Engineer: The target is an HTH HARE-type domain-containing protein from Salinicola: MTILTFPQHNRVDLMQLTLGVLGNGPASAEDISEILAKKGYHGFSAEGVEQAIDGLRRNGYPIESDGDVYWLGDSPKGAA

The starting antibody Fv, numbered sequentially along its heavy (H:) and light (L:) chains, is: VH: QVQLKQSDAELVKPGASVKISCKASGYSFTKSATHWVKQKPEQGLDWIGYIYPEYGIIKYNEKFKDKVTLTADKSSSTASMHLNSLTSEDSAVYFCKRQDGGRNYWGQGTTLTVSS VL: DILMTQSHKFMSTSVGDRVSITCKASQDIKDNLAWYQQKPGRSPKVLIYSATRRQTGVPDRFTGSGSGTDFTLTISNVQSEDLTDYFCQQTGKSNSTFGVGTKLELK

Here is the predicted structure of the unmutated complex.
């Protein structure tokens, strides 16, 4: 039986971890989940990462997407 | 200016293997995924998989997992797709493409012809 | 897999006209849709990503609309160079899939 495990360090914020990955380069939610697991932060699904991205957007972070990857944007929406 | 330059067309016999390469320039190759797509005449496009070199992430469409191996050489900024056990069904044009920040850039395509 | 359906394989139009090409997803894909143009013997060129966002360098006459399952690429003031193939791609979390395409022809 596979059980979704929570991180050992409850103080770790998935929104902050996700922001850190996007600060390095574009990534899909599935990639972010896998990257975090490789860094020792297990138990975060791609869906959980997407919820964290929604939270980051609500907090004013300029996260953009092409339907696959997310990235930190700083271009005005009308400039494109 | 982002460029993806693919290796030349290949004519190969059934049962052989081939490597198709994709050399990137004008961007940080390791910090974005390189995708591969197969196009057969009148049959549309099939997504094969991708490689994300910085993190060592490789994903395959289940349909291709036993046919294809994706690799990347960071020092030469080159992604490669290895196809094994070739049959006539593998005859197609193969494209690499970059997925980066809302900009999709495609290589020029590599034609593979598998002929007895 | 998510099936992407382009109901018309061929559409006829005239230079200067307005034409709309449709794409339907078999399930909700939100705005995770791209539109491509492909000329014979050439690689696909992205026109629209995220359903409505025009790629840099794409003329203003190309407009994407829709969300969920129903998507439209609209070409206003059709030019002769626009008479070629167009297809959609879903770009969500499952295996990415493509429509079979719509060929835009001279009436």
């Amino acid at each position: 039986m596979t059980i979704l495990t929570f991180p050992q360090h409850n103080r770790v914020d998935l929104m902050q971890l996700t922001l850190g990955v996007l600060g390095n380069g574009p990534a899909s939610a599935e990639d972010i989940s896998e990257i975090l697991a490789k860094k020792g932060y297990h138990g975060f699904s791609a869906e959980g990462v997407e919820q964290a991205i929604d939270g980051l957007r609500r907090n004013g972070y300029p996260i953009e997407s092409d339907g696959d990857v997310y990235w930190l944007g700083d271009s005005p929406k009308g400039a494109a | 200016q982002v460029q993806l330059k693919q290796s030349d067309a290949e004519l190969v016999k059934p049962g052989a293997s081939v490597k198709i390469s994709c050399k990137a320039s004008g961007y940080s190759f390791t910090k974005s995924a390189t995708h591969w797509v197969k196009q057969k005449p009148e049959q549309g496009l099939d997504w094969i998989g991708y490689i994300y070199p910085e993190y060592g992430i490789i994903k395959y469409n289940e349909k291709f997992k036993d046919k294809v191996t994706l690799t990347a050489d960071k020092s030469s900024s080159t992604a490669s797709m290895h196809l094994n056990s070739l049959t006539s069904e593998d005859s197609a044009v193969y494209f690499c493409k970059r997925q980066d920040g809302g900009r999709n850039y495609w290589g020029q395509g590599t034609t593979l012809t598998v002929s007895s | 897999d998510i099936l992407m359906t382009q109901s018309h394989k061929f559409m006829s139009t005239s230079v200067g006209d307005r034409v709309s090409i449709t794409c339907k997803a078999s399930q909700d894909i939100k705005d995770n849709l791209a539109w491509y143009q492909q000329k014979p013997g050439r690689s696909p060129k992205v026109l629209i990503y995220s359903a409505t966002r025009r790629q840099t360098g794409v003329p203003d006459r190309f407009t994407g609309s829709g969300s969920g399952t129903d998507f439209t690429l609209t070409i206003s003031n059709v030019q002769s160079e626009d008479l070629t193939d167009y297809f959609c791609q879903q770009t969500g979390k499952s295996n990415s899939t493509f429509g079979v395409g719509t060929k835009l022809e001279l009436k």

Analyst: Every structure and outcome here is a computer prediction, not a measurement.

Engineer: The first step is L:Gln55Leu + L:Ser94Lys, in CDR-L2 and CDR-L3. Neither original residue holds a steady target contact. What happens?

Analyst: The pair is predicted to boost binding and is kept. L:Leu55 makes no lasting contact, L:Lys94 grazes target Glu30, and framework L:Tyr49 now meets target Trp71. Positive charge may suit this acidic surface, but neither change can be credited alone.

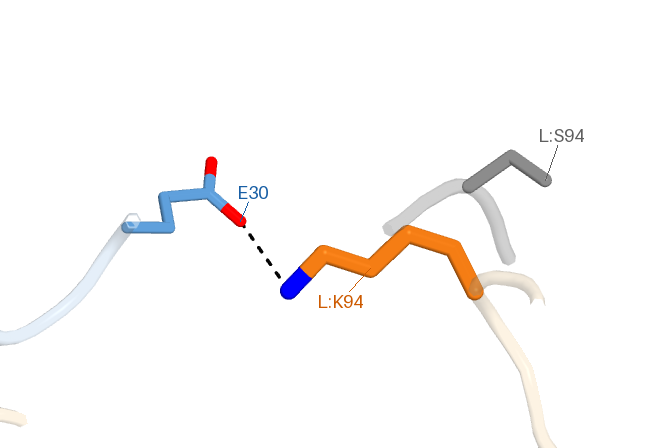
L:Ser94Lys near target Glu30, with the old side chain gray, the new one orange and target residues blue. Only one of the repeated predictions is pictured each time, with dashes for its possible hydrogen bonds; the description keeps to bonds found in a majority of the models.

Engineer: What about L:Asn95Pro, at a CDR-L3 position with no steady target contact?

Analyst: Predicted affinity is higher, so it joins the best design so far. Proline makes no steady contact either, so any explanation is indirect: it may stiffen the loop carrying L:Lys94.

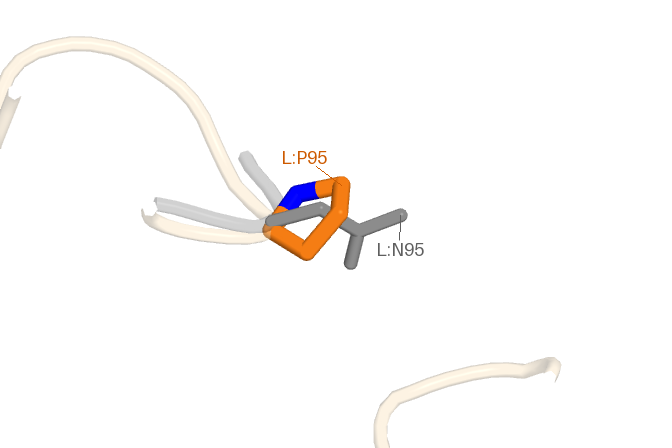
L:Asn95Pro, with no target residue close enough to draw.

Engineer: Next is H:Tyr55Leu + L:Lys94Arg. The CDR-H2 tyrosine hydrogen-bonds to target Asn24 and rests against Ile35, while the lysine now forms salt bridges with target Glu30 and Asp68.

Analyst: That is a large predicted loss, and both are dropped. Leucine keeps only Ile35, and arginine pairs with target Asp31 and Asp68. Hydrogen bonds from H:Glu54 to target Asn24 and from H:Tyr52 to the Pro26 backbone also vanish. CDR-H2 may be unsettled, though either change could contribute.

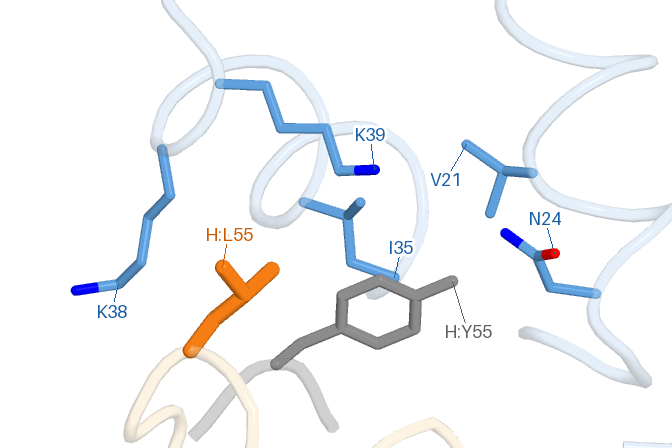
H:Tyr55Leu among target Val21, Asn24, Ile35, Lys38 and Lys39.

Engineer: And H:Gly102Pro in CDR-H3, where glycine just brushes target Trp71?

Analyst: It is predicted to be neutral and is not adopted. Proline lies against Trp71, and the light chain gains contacts with target Asp66 and Gly67. However, L:Tyr49 leaves Trp71 and both hydrogen bonds to target Asn24 disappear, so the effects may cancel.

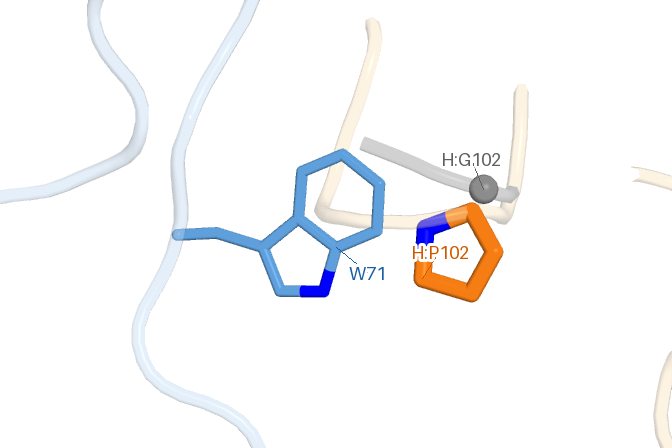
H:Gly102Pro beside target Trp71.

Engineer: H:Ile57, in CDR-H2, sits against Asp31, Glu34 and Ile35 on a target helix. How does H:Ile57His fare?

Analyst: It is computed to be strongly unfavorable, so isoleucine stays. Histidine hydrogen-bonds to both acids but gives up Ile35, and its neighbors lose their bonds to target Asn24. A nonpolar fit against the helix seems to matter more than extra polar bonds.

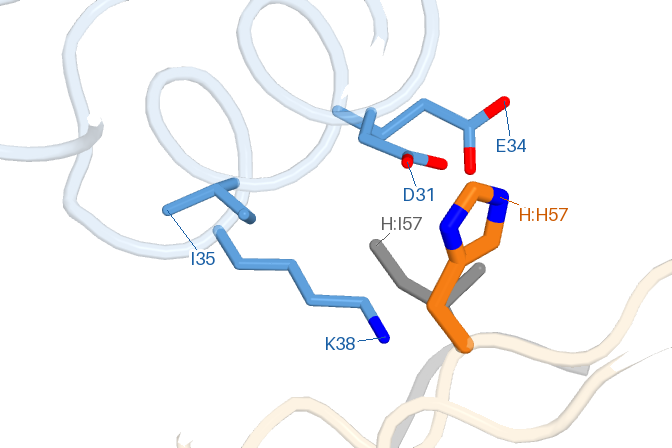
H:Ile57His by target Asp31, Glu34, Ile35 and Lys38.

Engineer: Nearby, H:Lys59 forms a salt bridge with target Glu34. What does H:Lys59Thr do?

Analyst: It is predicted to diminish binding sharply and is discarded. Threonine makes no lasting contact, probably because it has neither the reach nor the charge to pair with the glutamate.

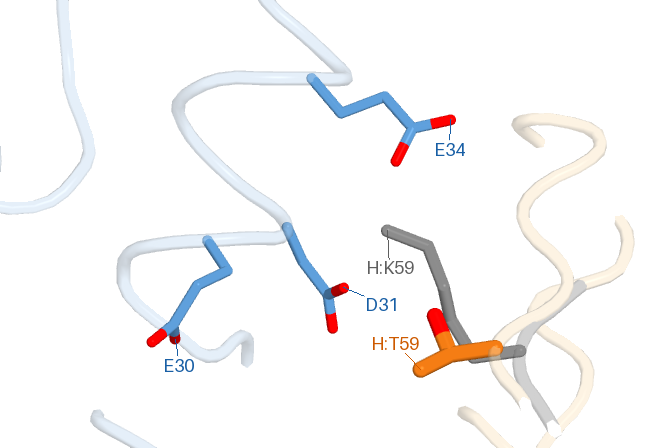
H:Lys59Thr facing target Glu30, Asp31 and Glu34.

Engineer: Take L:Ser50Gln in CDR-L2, where serine only skims target Ser65 and Asp66.

Analyst: Predicted affinity is essentially unchanged, so serine remains. Glutamine fits more closely against both, but burying more of these polar residues apparently adds little.

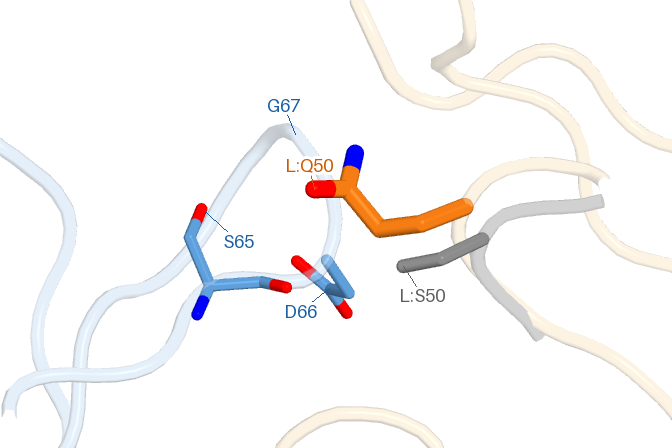
L:Ser50Gln near target Ser65, Asp66 and Gly67.

Engineer: What of H:Tyr55Thr, replacing the tyrosine that spans target Asn24 and Ile35?

Analyst: Predicted affinity is far lower, and tyrosine is retained. Threonine contacts target Ile35 and Lys38, but its hydroxyl seems too close to the backbone to reach Asn24. H:Tyr52 and H:Glu54 also lose their hydrogen bonds.

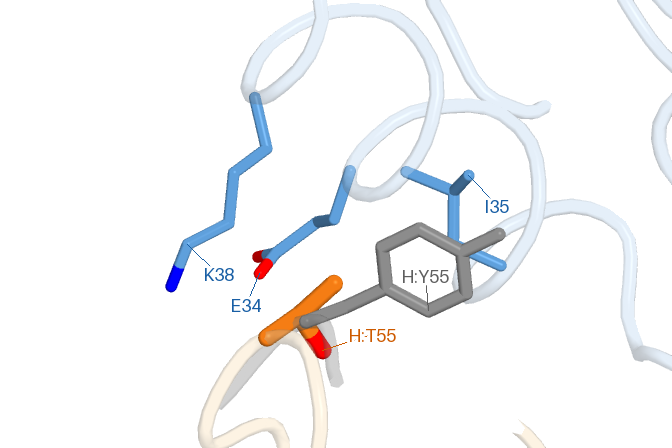
H:Tyr55Thr with target Glu34, Ile35 and Lys38, the old binder overlaid on the new pose.

Engineer: Its neighbor H:Gly56 lightly touches target Lys38. What follows from H:Gly56Gln?

Analyst: The change is predicted to be neutral and is left out. Glutamine also only grazes Lys38, suggesting that a side chain here points mostly into solvent.

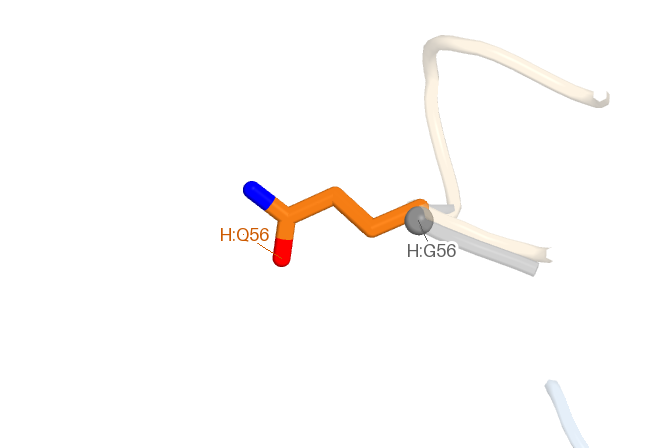
H:Gly56Gln, with no target residue near enough to show.

Engineer: How about H:Tyr55Val, at the position touching target Asn24 and Ile35?

Analyst: It gives a predicted loss, milder than with threonine, and is set aside. Valine meets target Ile35, Lys38 and Lys39, but the bonds to Asn24 and the Pro26 backbone go. H:Glu54 instead forms a salt bridge with target Lys39, which may partly compensate.

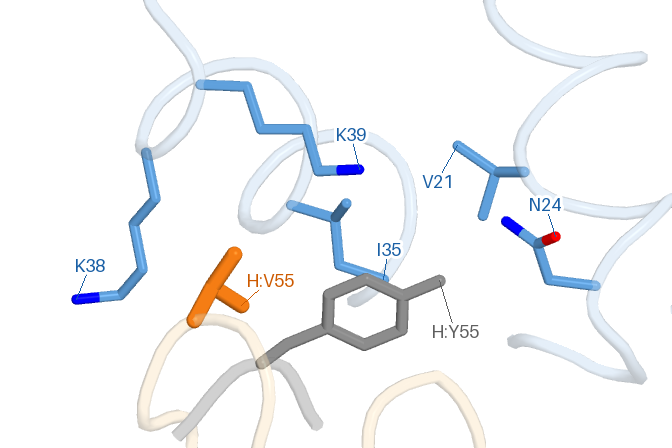
H:Tyr55Val among target Val21, Asn24, Ile35, Lys38 and Lys39.

Engineer: Now H:Ile57Arg + L:Ser50Gln. The isoleucine contacts target Asp31, Glu34 and Ile35, and the serine brushes target Ser65 and Asp66.

Analyst: Together they are predicted to be highly deleterious, and neither is kept. The complex cannot be placed reliably, so the new contacts are unknown. Since L:Ser50Gln alone looks neutral, arginine is the likelier cause, perhaps fitting the helix poorly despite the nearby acids.

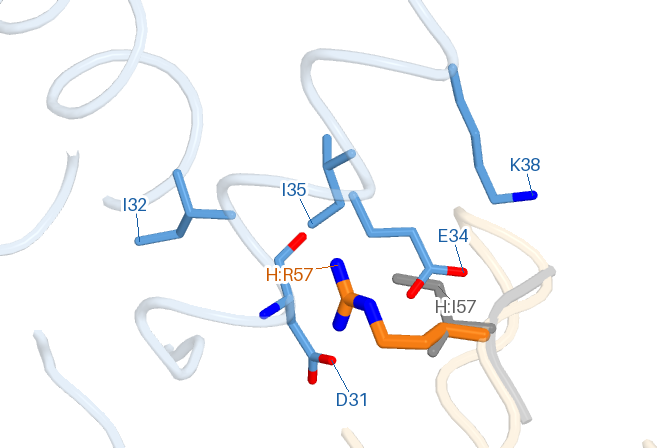
H:Ile57Arg overlaid on the earlier design's pose, near target Asp31, Ile32, Glu34, Ile35 and Lys38.

Engineer: H:Glu54, in CDR-H2, hydrogen-bonds to target Asn24. What comes of H:Glu54Thr?

Analyst: It is computed to be unfavorable, so glutamate stays. Threonine holds no steady contact, and H:Lys31 also comes away from Asn24. The shorter side chain probably cannot bridge the gap.

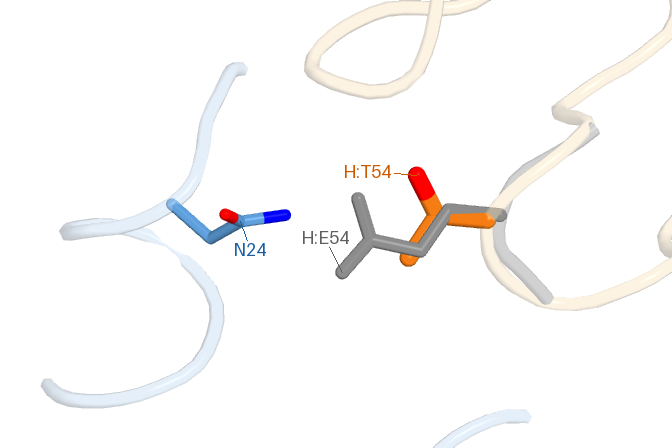
H:Glu54Thr near target Asn24.

Engineer: And H:Ala33Pro in CDR-H1, where alanine has no lasting target contact?

Analyst: This is a predicted gain and becomes part of the best design so far. Proline only grazes target Pro26, but H:Ser32 now settles against that residue. The ring may hold CDR-H1 in a shape that fits this target loop.

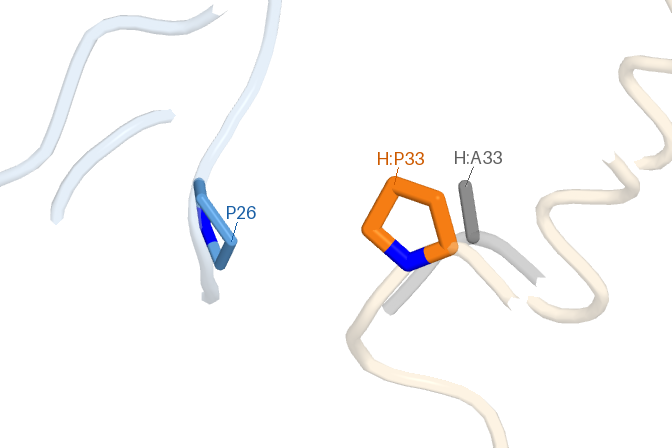
H:Ala33Pro beside target Pro26.

Engineer: In CDR-H3, H:Gln99 currently hydrogen-bonds to target Asp68 and leans on Val69. What about H:Gln99Leu?

Analyst: Predicted affinity is lower, and glutamine remains. Leucine contacts target Val69 and Trp71 but cannot bond to Asp68. L:Lys94 regains target Glu30, while L:Arg53 loses its salt bridge to target Glu64. This acidic loop seems to favor a polar partner.

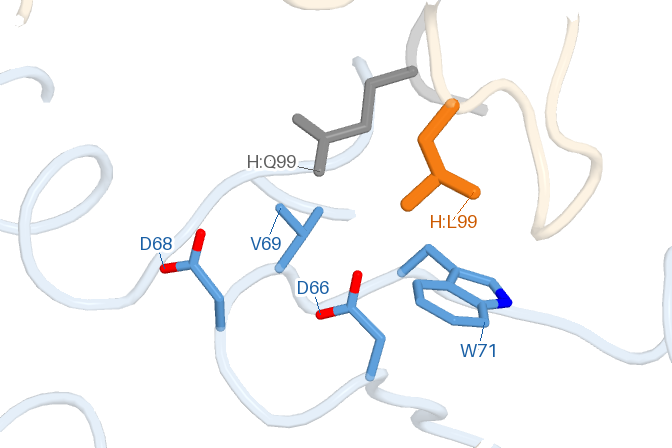
H:Gln99Leu among target Asp66, Asp68, Val69 and Trp71.

Engineer: Consider H:Pro33Leu + L:Tyr49Val. The proline brushes target Pro26, while the tyrosine hydrogen-bonds to target Glu64 and lies against Trp71.

Analyst: The pair is predicted to be neutral and is not taken forward. Leucine reaches target Val69, valine has no steady contact, and H:Ser32 leaves Pro26. Several polar bonds rearrange, including a new salt bridge from H:Lys59 to target Asp31. One change could be masking the other.

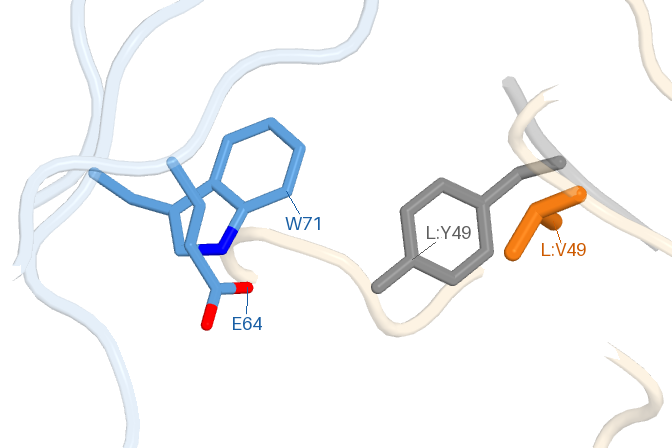
L:Tyr49Val near target Glu64 and Trp71.

Engineer: What does H:Pro33Gly do to that light touch on target Pro26?

Analyst: It is predicted to diminish binding greatly, so proline stays. Neither glycine nor H:Ser32 holds on to Pro26. That seems too little contact to explain the drop; a floppier loop without a supporting side chain may be responsible.

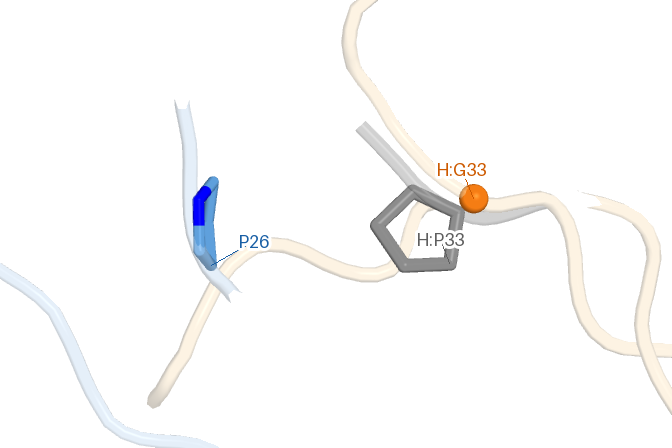
H:Pro33Gly near target Pro26.

Engineer: And H:Tyr55Met, in place of the tyrosine that bonds to target Asn24 and covers Ile35?

Analyst: The result is a large predicted loss, and it is not kept. Methionine retains Ile35 and its backbone bonds to target Lys38, but it makes no bond to Asn24. As with the other replacements, nonpolar contact alone seems unable to match a rigid ring tipped with a hydroxyl.

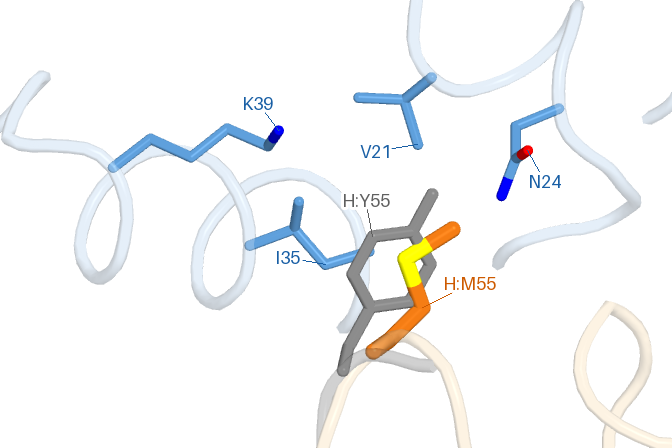
H:Tyr55Met among target Val21, Asn24, Ile35 and Lys39.

Engineer: Which design is best overall?

Analyst: It carries H:Ala33Pro + L:Gln55Leu + L:Ser94Lys + L:Asn95Pro. Its predicted affinity is far higher than the starting design's, and its interface is modelled with confidence.

The sequence is: VH: QVQLKQSDAELVKPGASVKISCKASGYSFTKSPTHWVKQKPEQGLDWIGYIYPEYGIIKYNEKFKDKVTLTADKSSSTASMHLNSLTSEDSAVYFCKRQDGGRNYWGQGTTLTVSS VL: DILMTQSHKFMSTSVGDRVSITCKASQDIKDNLAWYQQKPGRSPKVLIYSATRRLTGVPDRFTGSGSGTDFTLTISNVQSEDLTDYFCQQTGKKPSTFGVGTKLELK

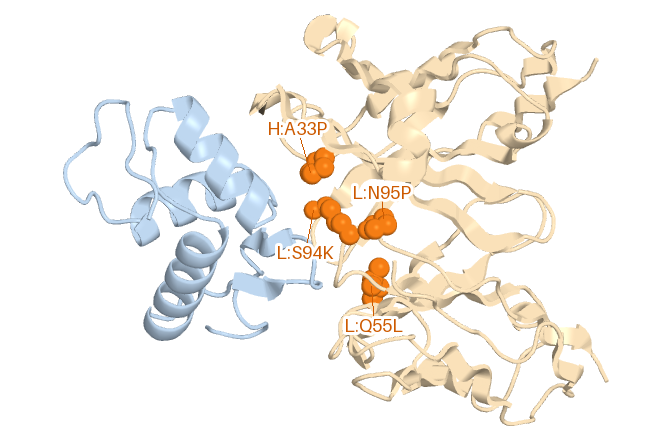
The final complex, with the target pale blue, the binder pale orange and side chains that differ from the start as orange spheres.

Engineer: So what does this target want from a binder?

Analyst: The predictions favor an intact CDR-H2: tyrosine at H:55 spanning target Asn24 and Ile35, glutamate at H:54 reaching Asn24, nonpolar isoleucine at H:57 against the helix, and positive lysine at H:59 for target Glu34. H:Tyr50 and H:Tyr52 bond to target Asp31 and the Pro26 backbone, though neither is varied here.

Around target Glu64 to Asp68, they favor polar partners, notably H:Gln99. L:Tyr49, L:Ser50, L:Arg53, L:Thr91 and L:Lys94 also bond there, with less evidence for their individual worth. Prolines at H:33 and L:95 are favored, probably for loop shape.

Extra bulk at H:56, H:102 or L:50 brings no predicted benefit. The predictions argue against replacing H:Tyr55, shortening H:Glu54 or H:Lys59, and placing histidine or arginine at H:57, leucine at H:99 or glycine at H:33.